# Substitutions in a minibinder designed against HndA

The target is the NADP-reducing hydrogenase subunit HndA from an unclassified Ferrovum, or possibly one domain of it: MDTVEFHHESVIRQAAERYRDVPGALLPILHHIQDTIGFIPNQTASELSPILNLSRAEIHGVITYYHHFKQTAPAKHTVAICQAEACQARGCRSLTKDATAMLAGDHDWHIEHAYCLGLCATGPAIEINGQLKAHVTSEKLQKWIKDAKENA

The starting binder has 75 residues: GPSKKERKRIKKIKKAKKLNKEIDKLEKILDKLLPKYLTAQKNGDKKLAKRIMKNYEKIDKQEEKLERKKRRALQ

Predicted starting complex, target first:
């Protein structure tokens, strides 16, 4: 068991202990695990099964039913592109296509759509790793993506 | 040693790196201005919001000039 697996197992056990007396504790336990680790580790069902007296299949079914739960580590980087109507008129759709092409196959990045960042008059607008950007071009975005990789 | 063609490319890369440092300075200023702009808008301070955006546009144009200079240096 490596250090990361030991840490994840410790968090899973701590979550189970915290909610052990709560009927229907599985959902609170899964929320605690994800809030702490950032996702639901793959050993979660096997660790919780004997504690909660639920089958691995039942636990896995709950994890996969709720879209909120993530079973893989979140992407290292995020870009959110404004899809508001005013931003679309300024070329957000084209920027989204370019971003998708730039990041194709790059599992370190997650592209998402944002609705109104408050910057539509200065569109296209994005948020990259928590930082707002306005008057975005594909050339600027390419540079910021490259900069984020070099600084990681 | 390196060929004449290789020395010329290294010199172009050095120039582009210096320009990137200047661009990064301007980007940091722009990054600080956007939250201030949004705060001014939220507070209804239209004069401040307009002043901030005017400054933003000025710096954004300076950055674009540097980006063009960088592209030419790498050609």
């Amino acid at each position: 068991m490596d250090t990361v697996e030991f840490h994840h197992e410790s968090v899973i056990r701590q979550a189970a202990e915290r909610y052990r007396d709560v009927p229907g504790a599985l959902l609170p336990i899964l929320h605690h695990i994800q809030d702490t680790i950032g996702f639901i580790p793959n050993q979660t069902a096997s660790e919780l099964s004997p504690i909660l007296n639920l089958s691995r299949a039942e636990i896995h079914g709950v994890i996969t039913y709720y879209h909120h739960f993530k079973q893989t580590a979140p992407a290292k980087h995020t870009v959110a592109i404004c899809q508001a109507e005013a931003c679309q008129a300024r070329g957000c759709r084209s920027l989204t296509k370019d971003a998708t092409a730039m990041l194709a196959g790059d599992h370190d990045w997650h592209i998402e759509h944002a609705y109104c960042l408050g910057l539509c008059a200065t569109g296209p607008a994005i948020e990259i790793n928590g930082q707002l950007k306005a008057h975005v071009t594909s050339e600027k975005l390419q540079k910021w993506i490259k900069d984020a990789k070099e600084n990681a | 040693g390196p060929s004449k063609k290789e020395r010329k490319r290294i010199k172009k890369i050095k120039k582009a790196k210096k320009l990137n440092k200047e661009i990064d300075k301007l980007e940091k200023i722009l990054d600080k201005l956007l939250p201030k702009y949004l705060t001014a808008q939220k507070n209804g301070d239209k004069k401040l919001a307009k002043r901030i955006m005017k400054n933003y546009e000025k710096i954004d144009k300076q950055e674009e000039k540097l980006e063009r200079k960088k592209r030419r240096a790498l050609q």

The site has an uncharged region around target loop residues Leu117, Gly118, Leu119, Thr122, Ala134 and His135, alongside a strand holding Gln131, Leu132 and Lys133. A helix adds Glu139, Lys140, Lys143, Trp144 and Asp147. The binder meets this surface with two helices. Residues numbered above 100 always belong to the target, and all others to the binder.

All structures and binding outcomes here come from computation, not measurement. Each candidate is built from the best design so far, the incumbent, and compared with it.

1. Glutamine in place of Tyr37, on the binder's first helix, leaves predicted binding essentially unchanged. The tyrosine rests against target Leu119, whereas glutamine finds no lasting partner, and Ile23 also loses touch with Lys143. The ring's contact seems to contribute little. The starting design remains the incumbent.

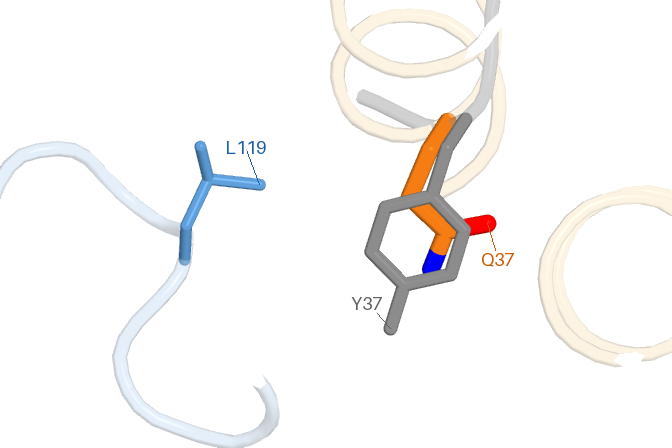
Glutamine in place of Tyr37 near target Leu119, with the old side chain gray, the new one orange and target residues blue. Dashes in these pictures mark polar contacts in a single prediction; some don't hold up in repeat predictions, and the text doesn't count them.

2. Glutamate in place of Ile13, on the first helix, and arginine in place of Lys70, on the second, together outperform the incumbent in silico. Neither residue at position 13 makes steady target contact. Lys70 only grazes target Lys143, while arginine forms a salt bridge, a pairing of opposite charges, with Glu139. Elsewhere, Asn20 settles against Lys143 and Glu67 against Lys140, though Glu27 loses its hydrogen bond to Trp144. The new bridge is a plausible cause, but neither substitution is tested alone. Both are carried forward.

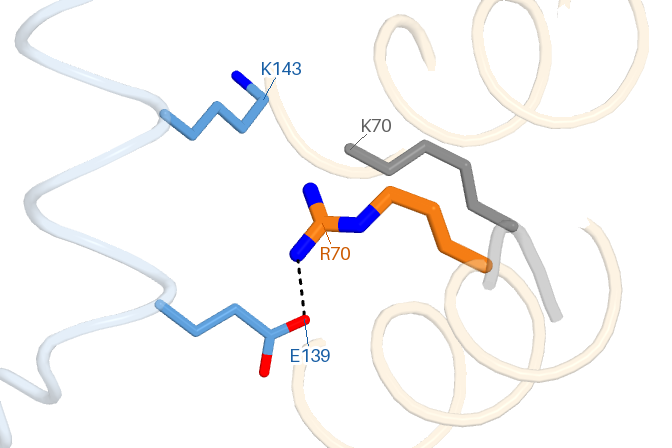
Arginine in place of Lys70, with target Glu139 and Lys143.

3. Asparagine in place of Leu38, on the first helix, with glutamine in place of Glu67, on the second, is expected to hurt. Leucine lies against target Gly118 and Leu119, a loop that the polar asparagine merely skims, and Gln67 has a looser hold on Lys140. Gln41 gains a hydrogen bond to the Gly118 backbone, but Glu57 lets go of His135. Either substitution could be responsible, and neither is kept.

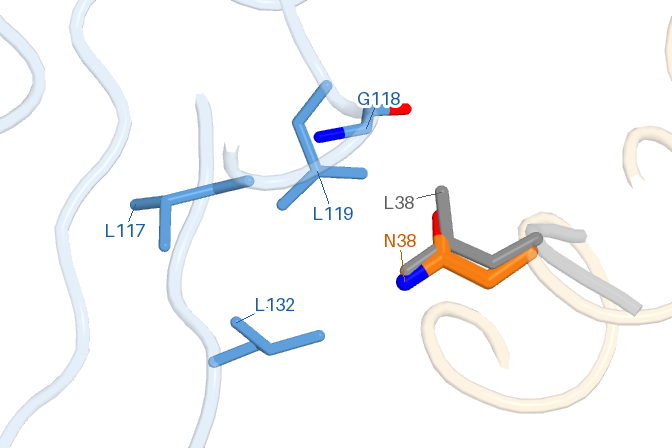
Asparagine in place of Leu38, with target Leu117, Gly118, Leu119 and Leu132.

4. Aspartate in place of Glu27, on the first helix, is computed to be favorable. Glutamate bridges to target Lys133 and leans on Trp144. Aspartate, one carbon shorter, instead forms a hydrogen bond with Trp144, and Glu63 gains a salt bridge to Lys140. The shorter acid may be better placed to meet the NH of the tryptophan ring. This candidate becomes the incumbent.

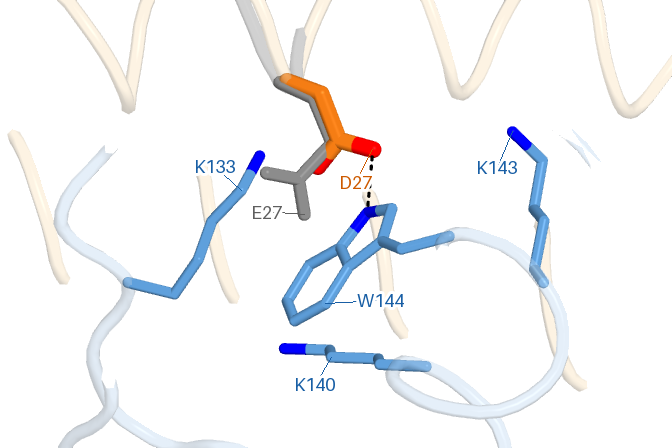
Aspartate in place of Glu27, with target Lys133, Lys140, Lys143 and Trp144.

5. With methionine in place of Asp24, on the first helix, the binder is far less likely to bind, by the model. Aspartate pairs with target Lys143 despite the like charge of nearby Asp147, while methionine makes no steady contact. Asp27 and Glu63 turn to Lys143, and both Glu63 and Glu67 leave Lys140. The original bridge may help organize this whole charged network, so Asp24 stays.

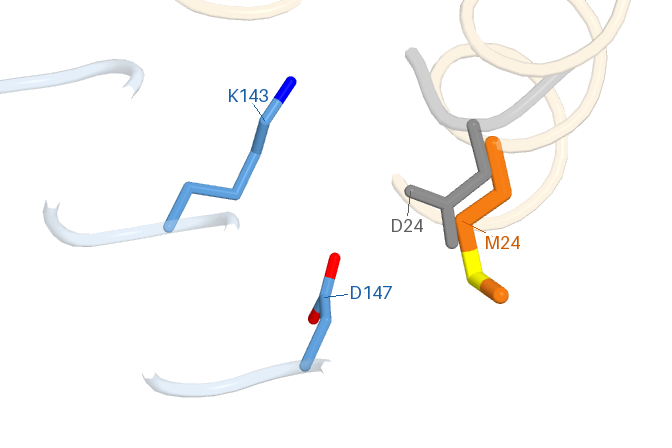
Methionine in place of Asp24, with target Lys143 and Asp147.

6. Tryptophan in place of Leu34, on the first helix, underperforms severely in silico. Leucine nestles among target Leu119, Leu132, Lys133 and Ala134. With tryptophan, the model cannot place the binder reliably, so there are no new contacts to read. The double ring is probably too bulky for this space, and leucine is retained.

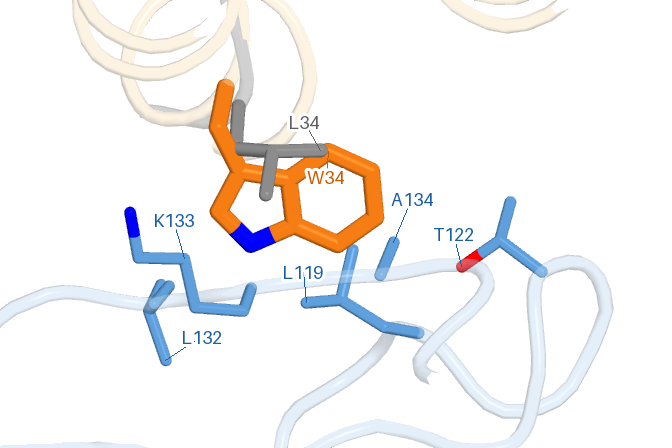
Tryptophan in place of Leu34, laid onto the earlier design's pose, with target Leu119, Thr122, Leu132, Lys133 and Ala134.

7. Asparagine in place of Glu67, on the second helix, is computed to be unfavorable. Glutamate lies against target Lys140, though close to the like-charged Glu139. Asparagine removes that repulsion but only brushes Glu139, and the bridge from Glu63 to Lys140 disappears. Losing contact with the lysine may outweigh the relief. The incumbent stands.

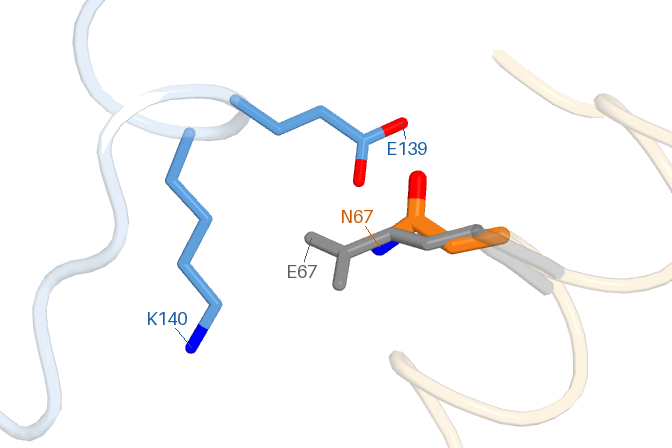
Asparagine in place of Glu67, with target Glu139 and Lys140.

8. Valine in place of Ile23, on the first helix, is expected to hurt. The smaller valine actually sits more firmly against target Lys143, which isoleucine hardly reaches. Asn20 switches to a hydrogen bond with that lysine, Asp27 gains a bridge to Lys133, and Glu63 loses its bridge to Lys140. These mixed shifts offer no clear explanation. Ile23 is kept.

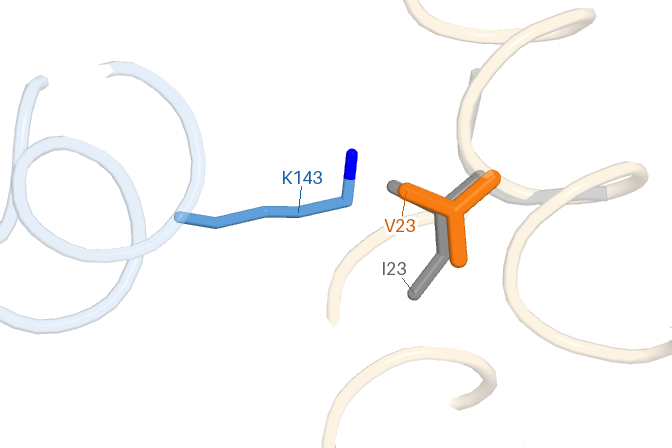
Valine in place of Ile23, with target Lys143.

9. Phenylalanine in place of Leu34, on the first helix, and asparagine in place of Met53, on the second, are together computed to be strongly unfavorable. Leu34 occupies its niche by target Leu119 and Leu132, and Met53 rests on Thr122, but the candidate yields no dependable binding arrangement. Another aromatic ring at 34 could mean crowding again, although losing the nonpolar methionine may also matter. Both are discarded.

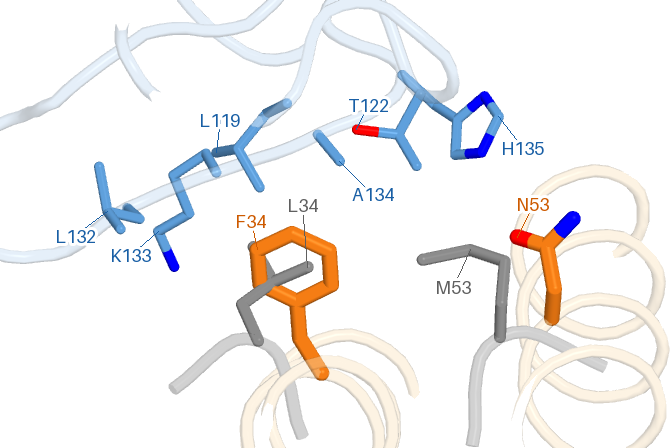
Phenylalanine in place of Leu34 and asparagine in place of Met53, with target Leu119, Thr122, Leu132, Lys133, Ala134 and His135.

10. Leucine in place of Ile23 makes the binder much less likely to bind, by the model. Isoleucine has only a glancing contact with target Lys143, yet its isomer leaves the binder's position uncertain. The contacts cannot account for this, though side-chain shape may matter within the binder itself. The incumbent is unchanged.

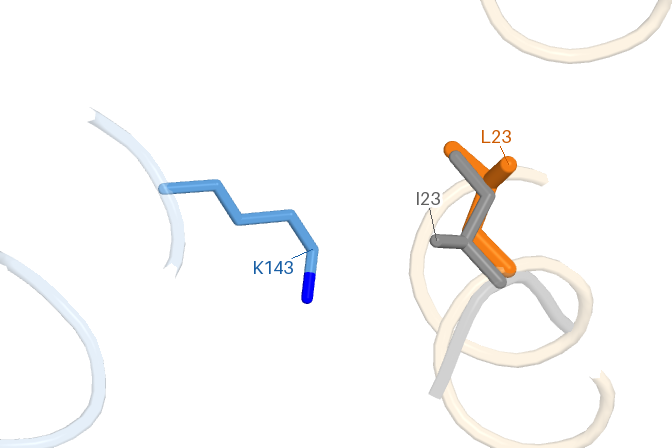
Leucine in place of Ile23, with target Lys143.

11. Aspartate in place of Glu67 underperforms in silico. It keeps the charge but gives up the contact with target Lys140, only grazing Glu139 and Lys143. The bridges from Glu63 to Lys140 and from Arg70 to Glu139 both vanish. Negative charge alone appears insufficient here, and the substitution is dropped.

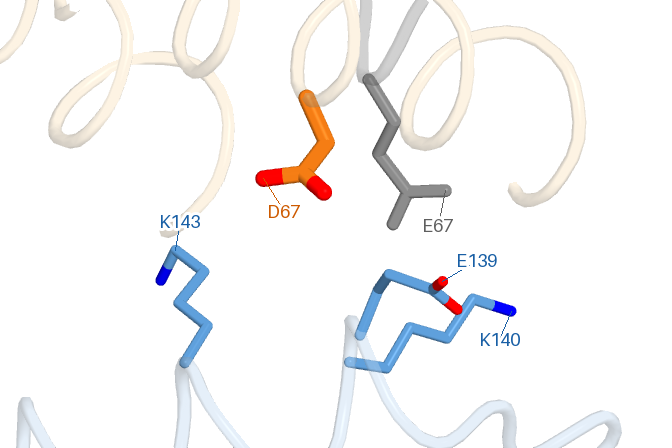
Aspartate in place of Glu67, with target Glu139, Lys140 and Lys143.

12. Glutamate in place of Asp27 and glutamate in place of Tyr37, both on the first helix, are jointly expected to hurt. Position 27 trades its hydrogen bond with target Trp144 for the earlier arrangement, bridging to Lys133 and leaning on the ring. Glu37 scarcely reaches Leu119, and Glu63 loses its bridge. Undoing candidate 4 could explain the decline, but an acid beside the nonpolar Leu119 may add to it. Neither is adopted.

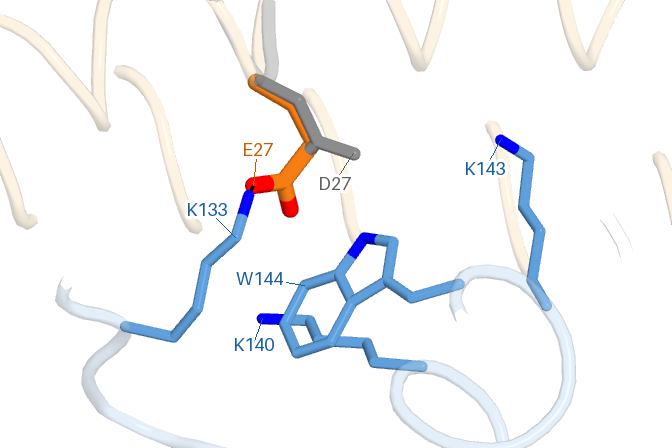
Glutamate in place of Asp27, with target Lys133, Lys140, Lys143 and Trp144.

13. Serine in place of Asp60, on the second helix, is computed to be about neutral. Aspartate touches target His135 and bridges to Lys140, while serine keeps just a faint contact with His135. This bridge seems dispensable, unlike that of Asp24. With no gain, the incumbent keeps Asp60.

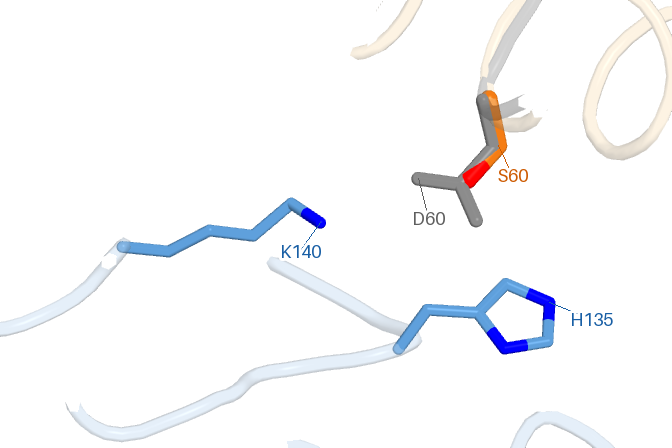
Serine in place of Asp60, with target His135 and Lys140.

14. Glutamine in place of Glu67, this time alone, is less likely to bind, by the model. It matches glutamate's length but only skims target Glu139, Lys140 and Lys143. Glu63 loses its bridge, and Arg71 no longer lies against Glu139. Length alone does not seem to secure Lys140 either. This substitution, which is not kept, may also explain part of candidate 3's decline.

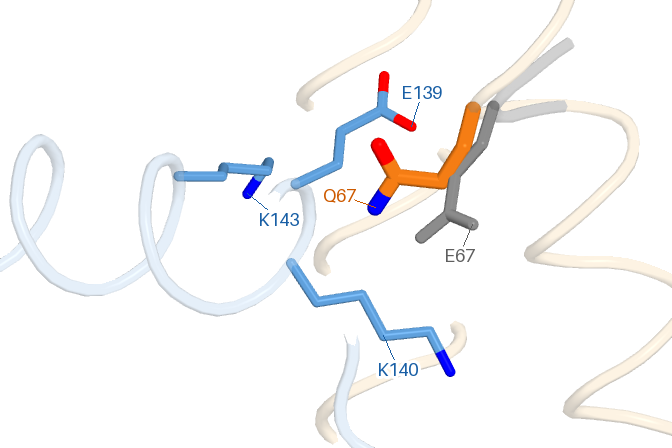
Glutamine in place of Glu67, with target Glu139, Lys140 and Lys143.

15. Tryptophan in place of Glu67 outperforms the incumbent in silico. Where glutamate rests on target Lys140 alone, the broad ring spreads across Glu139, Lys140 and Lys143, and Arg70 also settles against Lys143. These charged residues have nonpolar stems that an aromatic face can cover. That coverage, with the repulsion from Glu139 gone, probably outweighs the losses, which include the Glu63 bridge and Tyr56's hydrogen bond to the Ala134 backbone. Trp67 is carried forward.

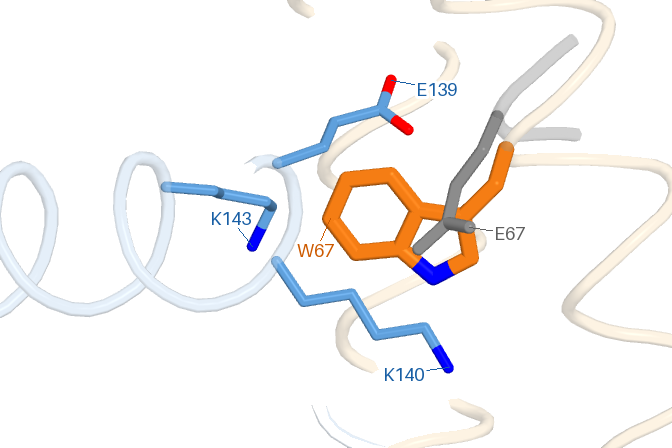
Tryptophan in place of Glu67, with target Glu139, Lys140 and Lys143.

16. Tryptophan in place of Ile23, on the first helix, with leucine in place of Tyr56, on the second, is expected to hurt badly. Trp23 reaches target Lys140, Lys143 and Trp144, far more than isoleucine does, but Leu56 gives up tyrosine's contact with Ala134 and only brushes Thr122 and His135. Glu57 loses its hydrogen bond to His135, and Arg70 leaves Glu139 and Lys143. New contacts evidently need not mean a better predicted fit, though the two substitutions cannot be separated. Both are rejected.

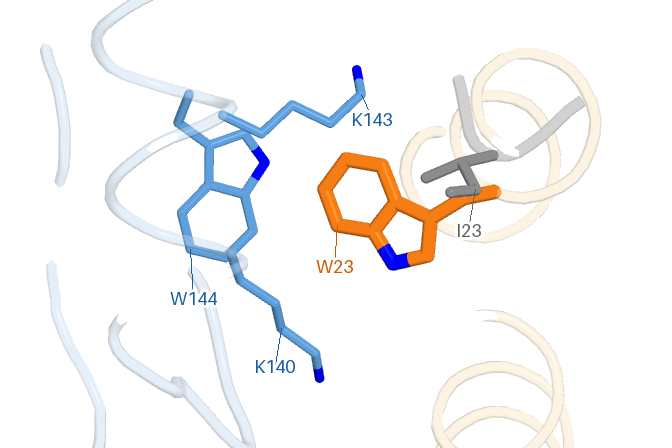
Tryptophan in place of Ile23, with target Lys140, Lys143 and Trp144.

The best design overall is candidate 15, which carries Glu13, Asp27, Trp67 and Arg70. It far outperforms the start in silico, and its interface is modelled with confidence. Its sequence is: GPSKKERKRIKKEKKAKKLNKEIDKLDKILDKLLPKYLTAQKNGDKKLAKRIMKNYEKIDKQEEKLWRKRRRALQ

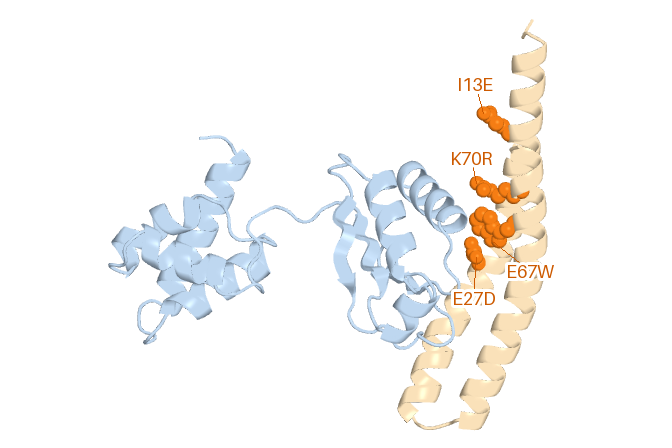
The final complex, with the target pale blue, the binder pale orange and side chains that differ from the start as orange spheres.

Against the target's loops and strand, the predictions favor leucine at binder position 34, with Leu38 and Met53 beside it, although those two are only changed alongside other residues. Asp31 meets target Gln131 and Lys133, and Glu57 meets His135, but neither is tested. Positions 37 and 60 tolerate glutamine and serine, respectively.

Against the target's helix, the predictions favor an acid at 24 for Lys143, the short aspartate at 27 for Trp144, and a broad tryptophan at 67 across Glu139, Lys140 and Lys143. Arginines at 70 and 71 complement Glu139, with the benefit of Arg70 seen only together with Glu13. The model argues against aromatic bulk at 34, removing the charge at 24, asparagine, aspartate or glutamine at 67, and replacing Ile23, however marginal its target contact looks.